# Substitutions in a minibinder against UPF0235 protein H2LOC_003170

The target was UPF0235 protein H2LOC_003170 from Methylocystaceae.

Target sequence: MAEPQAAWIAESDGVALWLRLTPKGGRDALEGVEQLSDGRSVVKARVRAAPEDGRANAALVELVAKALDTSKSAVSVVGGHTSRVKKLFIAGDAARIVKALAARLTPENH

Starting minibinder sequence: QRLSRTPETLIGSMANHLRYEMRQFAKRGPGLADFAAELRRVVAEIRREARADLKREESLRAFERVIEGLSREILREYEAELRRAAQ

Modelled complex:
């Protein structure tokens, strides 16, 4: 059985999203999709915030909410709270969210 | 002084985490007892996350008020759904 290859998956009430987060990374940015060595895809992200006291997670939530033009209350960390690879859930219209993610994070071929 | 928005953002995220997990579990069609047991399990998991991430006593107290209220709401809503389905 193949592992999931997409960095996000549409669900009935929103979108599940996997990211690799670099705290203390010098800027707040979503840096595109990368494939891990096991075939999984994740969104690379970095935040200025330190990892302590949940600040990196809070900054990640805010960064994703801003990128998707949605409220922070719609974005939640639902897995990987202590690991570099995190699972987020973004509540809302799944088709709209997937379109926004693809437009922002899927580079065109050159 | 710490950034004031960090505890509110984390508590909101933890509340939505609870909503997400219970919505996923509900899709299996559990009975009320199984749903309540899973709710307690997920709340315990989120409490551990809160203790690791929310260092200040007042933030933990705010978290406990939110999670307690939300837990009751989730259980009440599921019980009402089961009653409606049973007619």
């Amino acid at each position: 059985m193949a592992e999931p290859q997409a960095a996000w998956i549409a669900e009935s009430d929103g979108v599940a999203l996997w990211l690799r987060l670099t705290p203390k990374g010098g800027r707040d940015a979503l840096e595109g999709v990368e494939q891990l060595s096991d075939g999984r895809s994740v969104v690379k992200a970095r935040v200025r915030a330190a990892p302590e006291d949940g600040r990196a997670n809070a900054a990640l939530v805010e960064l994703v909410a801003k990128a998707l033009d949605t409220s922070k209350s719609a974005v939640s960390v639902v897995g990987g709270h202590t690991s570099r690879v995190k699972k987020l859930f973004i509540a809302g219209d799944a088709a709209r969210i997937v379109k926004a993610l693809a437009a922002r994070l899927t580079p065109e071929n050159h | 002084q710490r950034l004031s928005r960090t505890p509110e953002t984390l508590i909101g995220s933890m509340a939505n985490h609870l909503r997400y997990e219970m919505r996923q579990f509900a899709k299996r069609g559990p009975g009320l007892a199984d749903f309540a047991a899973e709710l307690r399990r997920v709340v315990a998991e989120i409490r551990r996350e809160a203790r690791a991430d929310l260092k200040r006593e007042e933030s933990l107290r705010a978290f406990e008020r939110v999670i307690e209220g939300l837990s009751r709401e989730i259980l009440r809503e599921y019980e009402a759904e089961l009653r409606r389905a049973a007619q």

All structures and binding outcomes described here were predicted by computation, and none was measured.

## Variant 1: D53E

The substitution D53E, in helix 2 of the binder, left predicted binding essentially unchanged. The starting design had no reliable placement on the target, whereas the variant was modelled with E53 hydrogen-bonded to target N57. Glutamate keeps the charge of aspartate and reaches one methylene farther, but this contact brought no clear gain, and the starting design remained the running best.

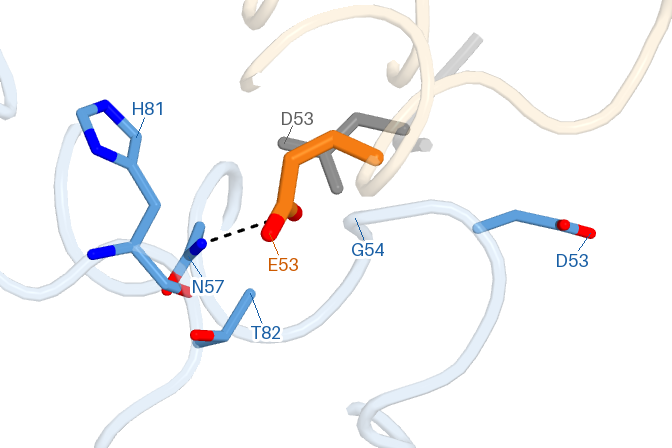
D53E is shown with the old side chain in gray, the new one in orange and target residues, including D53, N57 and H81, in blue. Throughout, dashed lines are the polar contacts of just the one model drawn; the discussion ignores those that don't recur across predictions.

## Variant 2: K55R

K55R, in a binder loop, was predicted to be tolerated, without advantage. The arginine lay against target D53 and formed a salt bridge with it. Lysine can also pair with a carboxylate, which may explain the similar ranking, although its contacts in the starting design were uncertain. Lysine was retained.

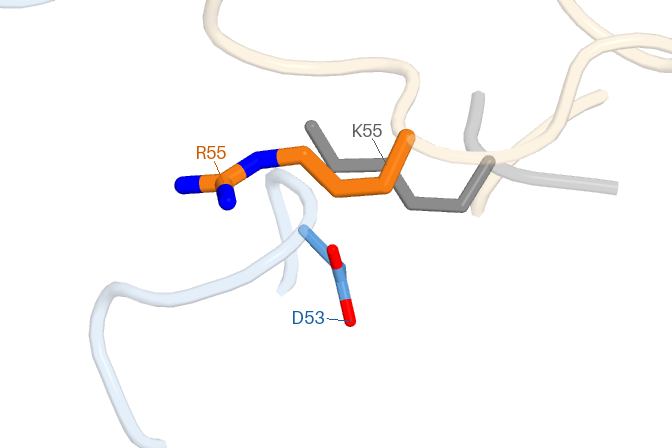
Binder substitution K55R is shown beside target D53.

## Variant 3: N16D

With N16D in helix 1, the binder ranked worse, and the substitution was dropped. A neutral amide had become a negative carboxylate that cannot donate a hydrogen bond. Neither design was docked with confidence, so the loss could not be traced to a particular contact.

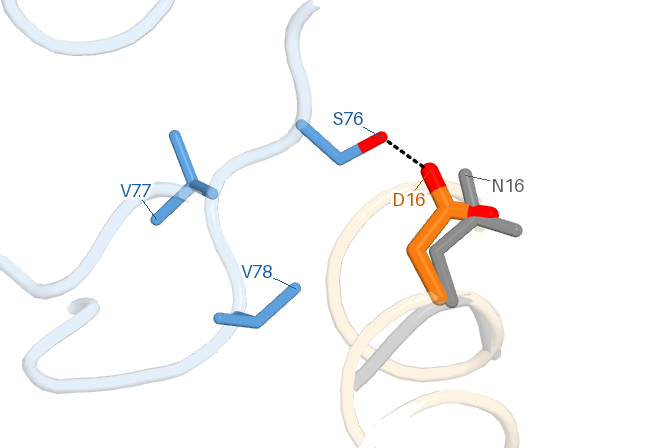
N16D is shown near target S76, V77 and V78, with the old binder superposed on the new pose.

## Variant 4: R2N

R2N, in the loop at the binder's amino terminus, ranked about level with the running best and was not kept. It exchanged a long, positive side chain for a short, neutral one. The binding mode was uncertain with either residue.

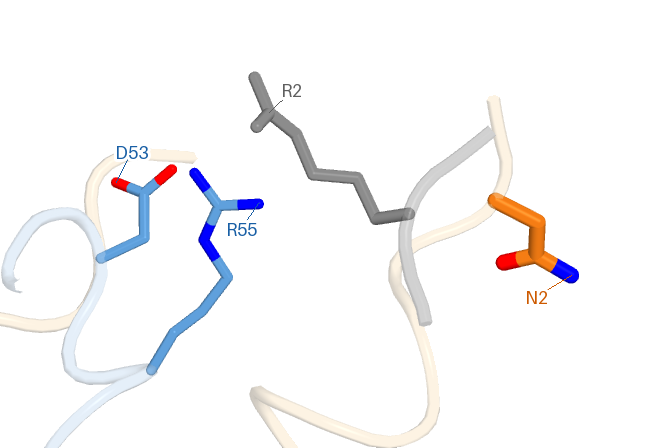
R2N appears with target D53 and R55.

## Variant 5: N16M

The helix 1 substitution N16M was inferior by the score, and the binder kept its asparagine. No dependable contacts were available for comparison. Hydrophobic methionine and charged aspartate had now both fared poorly here, suggesting that the neutral amide, perhaps as a hydrogen-bond donor, supplied something they lacked.

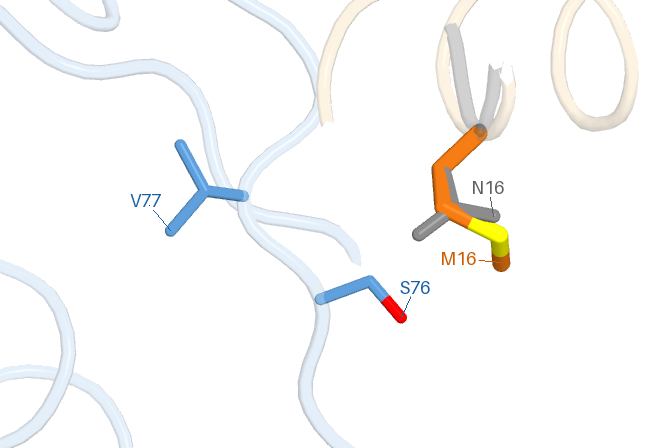
N16M is shown near target S76 and V77, with the old binder laid over the new pose.

## Variant 6: R5Y

Predicted binding was about the same after R5Y, in the loop preceding the binder's first helix. Trading a positive charge for an aromatic ring left the position on the target unresolved, and the arginine stayed.

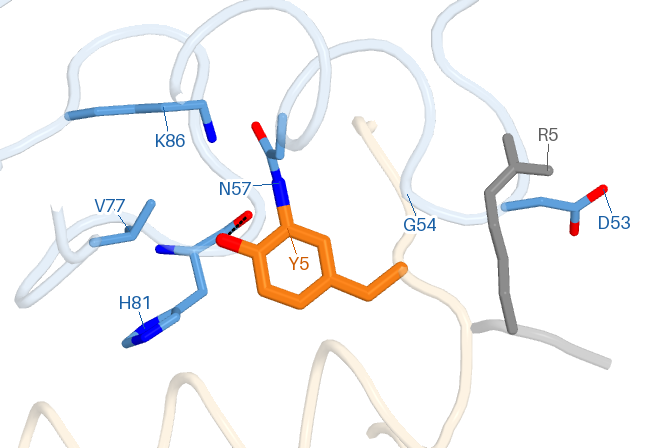
R5Y is drawn with target residues including D53, N57 and H81, with the old binder aligned to the new pose.

## Variant 7: V66L

V66L, in binder helix 3, made no appreciable difference to the ranking. Leucine generally suits a helix better than β-branched valine, but neither version gave a trustworthy model of the complex. The substitution was set aside.

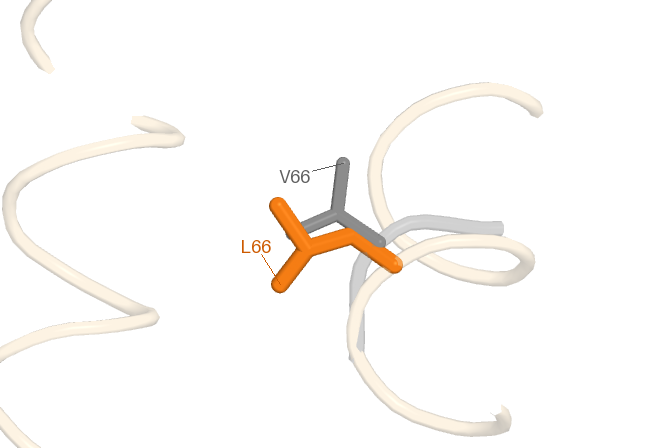
V66L is shown with no target residue near enough to draw.

## Variant 8: S13N

S13N, in binder helix 1, was predicted to be damaging and was discarded. The side chain remained polar, but its small hydroxyl gave way to a bulkier amide. Size may have mattered, although neither design was placed securely enough to show this.

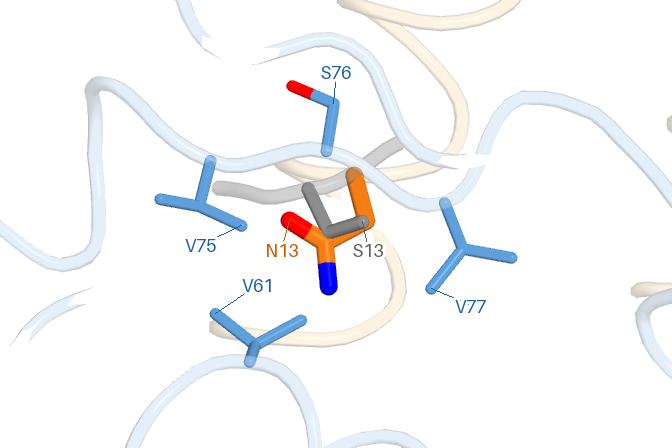
S13N is shown among target V61, V75, S76 and V77.

## Variant 9: S13L

Replacing the same binder serine by S13L reduced predicted binding, so serine stayed. Again, no reliable contacts explained the result. Leucine and asparagine differ in polarity but are both larger than serine, which suggested a position with little spare room.

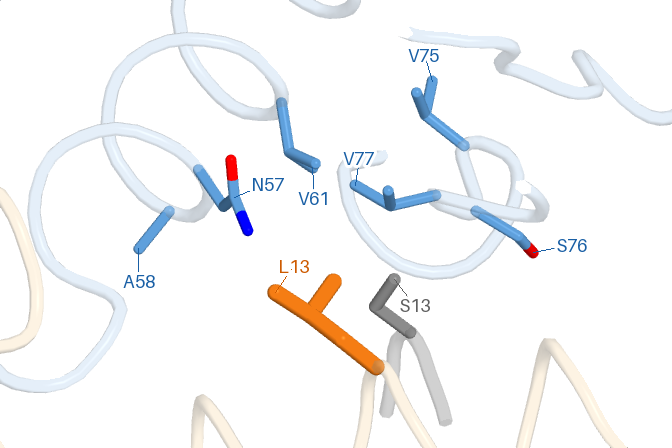
S13L appears with target residues including A58, V61 and V77.

## Variant 10: E57Q

The binder carrying E57Q in helix 3 was comparable to the running best by the score and was not adopted. Removing the negative charge while preserving the side chain's shape left the docking as uncertain as before.

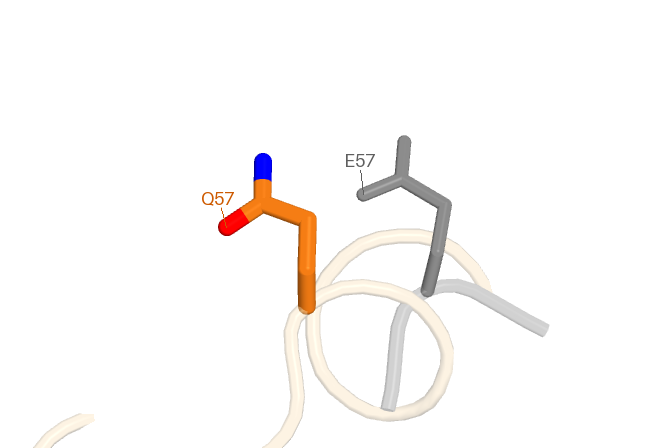
E57Q is shown without target residues, none being close enough to include.

## Variant 11: T6V

T6V, early in binder helix 1, was predicted to be neutral. Valine resembles threonine with a methyl group in place of the hydroxyl, and this added hydrophobicity did not produce a well-defined complex. The starting design was still the running best.

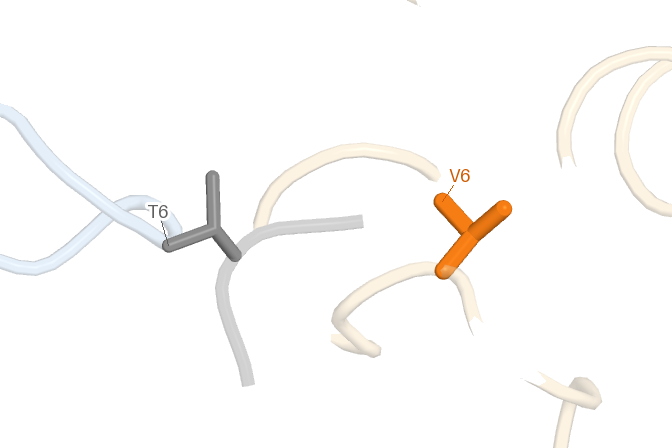
T6V is shown with the old binder superposed on the new pose and no target residue within drawing range.

## Variant 12: E49L

E49L, in binder helix 2, improved predicted binding. Whereas the glutamate design could not be placed reliably, L49 rested against H81 in a target loop. Leucine can cover a histidine ring without the cost of stripping water from a carboxylate, a plausible source of the gain. The E49L variant became the running best.

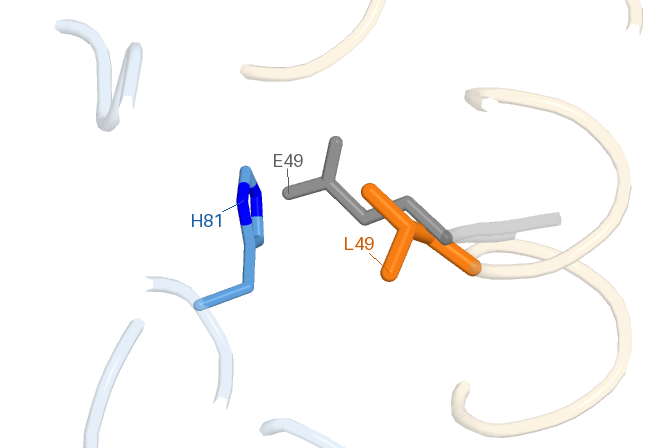
E49L is shown next to target H81.

## Variant 13: A52R

Added to the E49L design, A52R in helix 2 ranked far worse. Binder A52 had only grazed target D53, and with arginine the complex was no longer confidently predicted. Although a nearby aspartate might seem to invite a positive charge, the long side chain may not have fitted where the proteins approached each other. Alanine was retained.

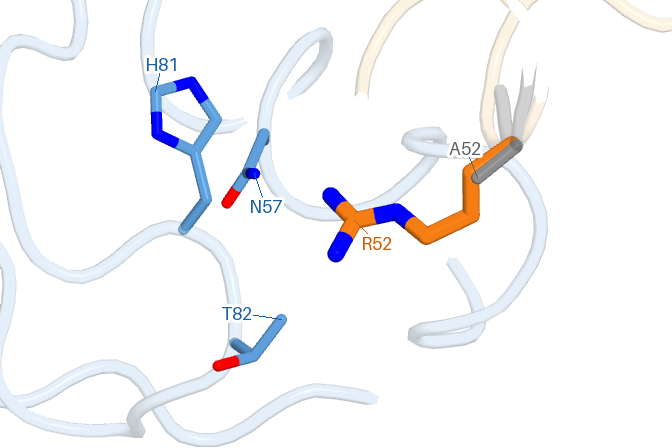
A52R is shown near target N57, H81 and T82, with the variant superposed on the earlier design's pose.

## Variant 14: S13P

S13P, in helix 1 of the E49L design, was predicted to be severely damaging and was rejected. In the running best, binder S13 formed a hydrogen bond to the backbone of V77, in a target strand. The proline variant had no dependable binding mode. Proline lacks the hydroxyl and also tends to distort helices, so either effect could have contributed.

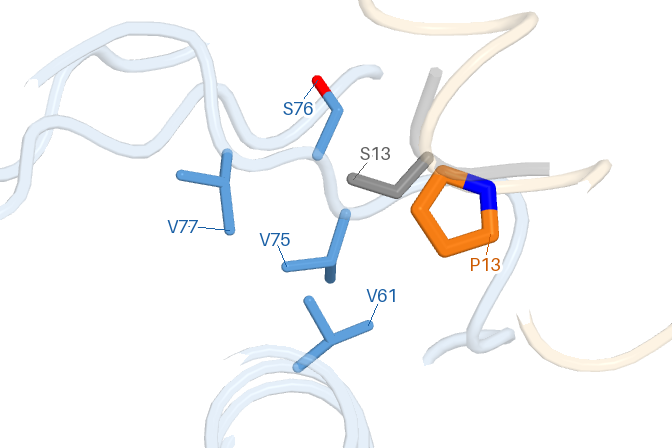
S13P appears beside target V61, V75, S76 and V77.

## Variant 15: T9I

With T9I in helix 1, the binder was far superior by the score. Its T9 had packed against target A58 and V61 and hydrogen-bonded to target K72. I9 gave up that bond, kept both packing contacts and also lay against target E62 and K72.

Isoleucine preserves the β-branching of threonine while adding nonpolar surface. It probably covered this helical patch more fully, since even glutamate and lysine offer hydrocarbon stems for packing, and this apparently outweighed the lost hydrogen bond. T9I+E49L became the running best.

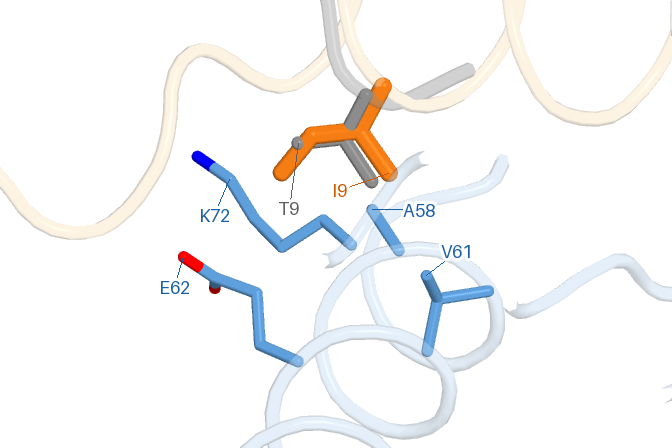
T9I is shown with target A58, V61, E62 and K72.

## Variant 16: S13N

In the T9I+E49L background, S13N greatly reduced predicted binding and was not carried forward. Binder S13 had retained its hydrogen bond to the backbone of target V77, whereas the variant could not be positioned with confidence. Asparagine can also form hydrogen bonds, so the likely difficulty was its size or geometry, consistent with the earlier asparagine and leucine results.

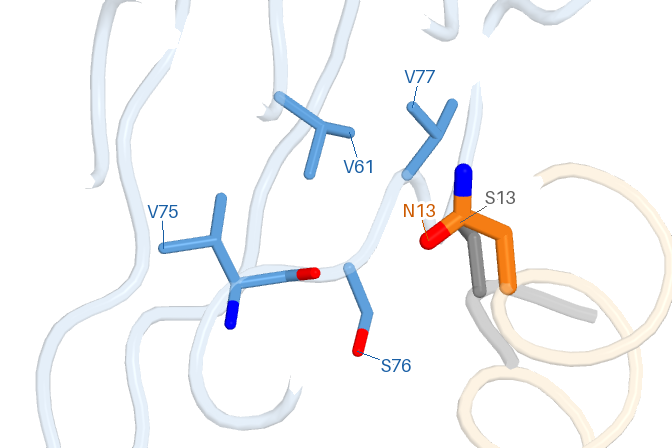
S13N is drawn alongside target V61, V75, S76 and V77.

## The final design

The best design overall was T9I+E49L, which ranked far better than the starting design and had a confidently predicted interface.

Final sequence: QRLSRTPEILIGSMANHLRYEMRQFAKRGPGLADFAAELRRVVAEIRRLARADLKREESLRAFERVIEGLSREILREYEAELRRAAQ

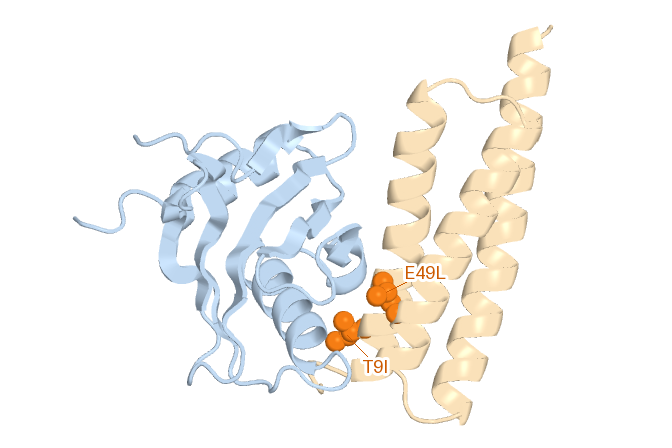
The whole final complex is shown with the target in pale blue, the binder in pale orange and the side chains changed by T9I+E49L as orange spheres.

## What the predictions favored against this target

Binder helix 1 carried most of the modelled interface, beginning with a largely nonpolar patch. Its T6 packed against target R55 and A58, L10 against target G54 and A58, and I9 against target A58, V61, E62 and K72. Hydrophobic isoleucine was strongly favored over threonine at position 9.

Farther along this helix, recognition became more polar. Binder S13 hydrogen-bonded to the backbone of target V77, and binder N16 to target S76 and the backbone of target S73. Binder H17 lay against target V78 and bonded to its backbone. Binder Y20 packed among target E11, V78, K87 and F89, with hydrogen bonds to E11 and K87, while binder R23 formed a salt bridge with target D13. Binder positions 10, 17, 20 and 23 were never varied, so their roles rested on the model alone.

A second patch engaged the target's loops. Binder L49 lay against target H81, while binder D53 touched target D53 and G54 and hydrogen-bonded to H81 and the G54 backbone. Binder K55 formed a salt bridge with target D53. The conservative binder substitutions D53E, K55R and T6V were tolerated, though tested only in the starting design.

Overall, the predictions favored a binder with aliphatic side chains at positions 9 and 49, a small hydroxyl-bearing residue at 13, a neutral amide at 16 and a small residue at 52. They argued against larger residues or proline at 13, aspartate or methionine at 16, and arginine at 52.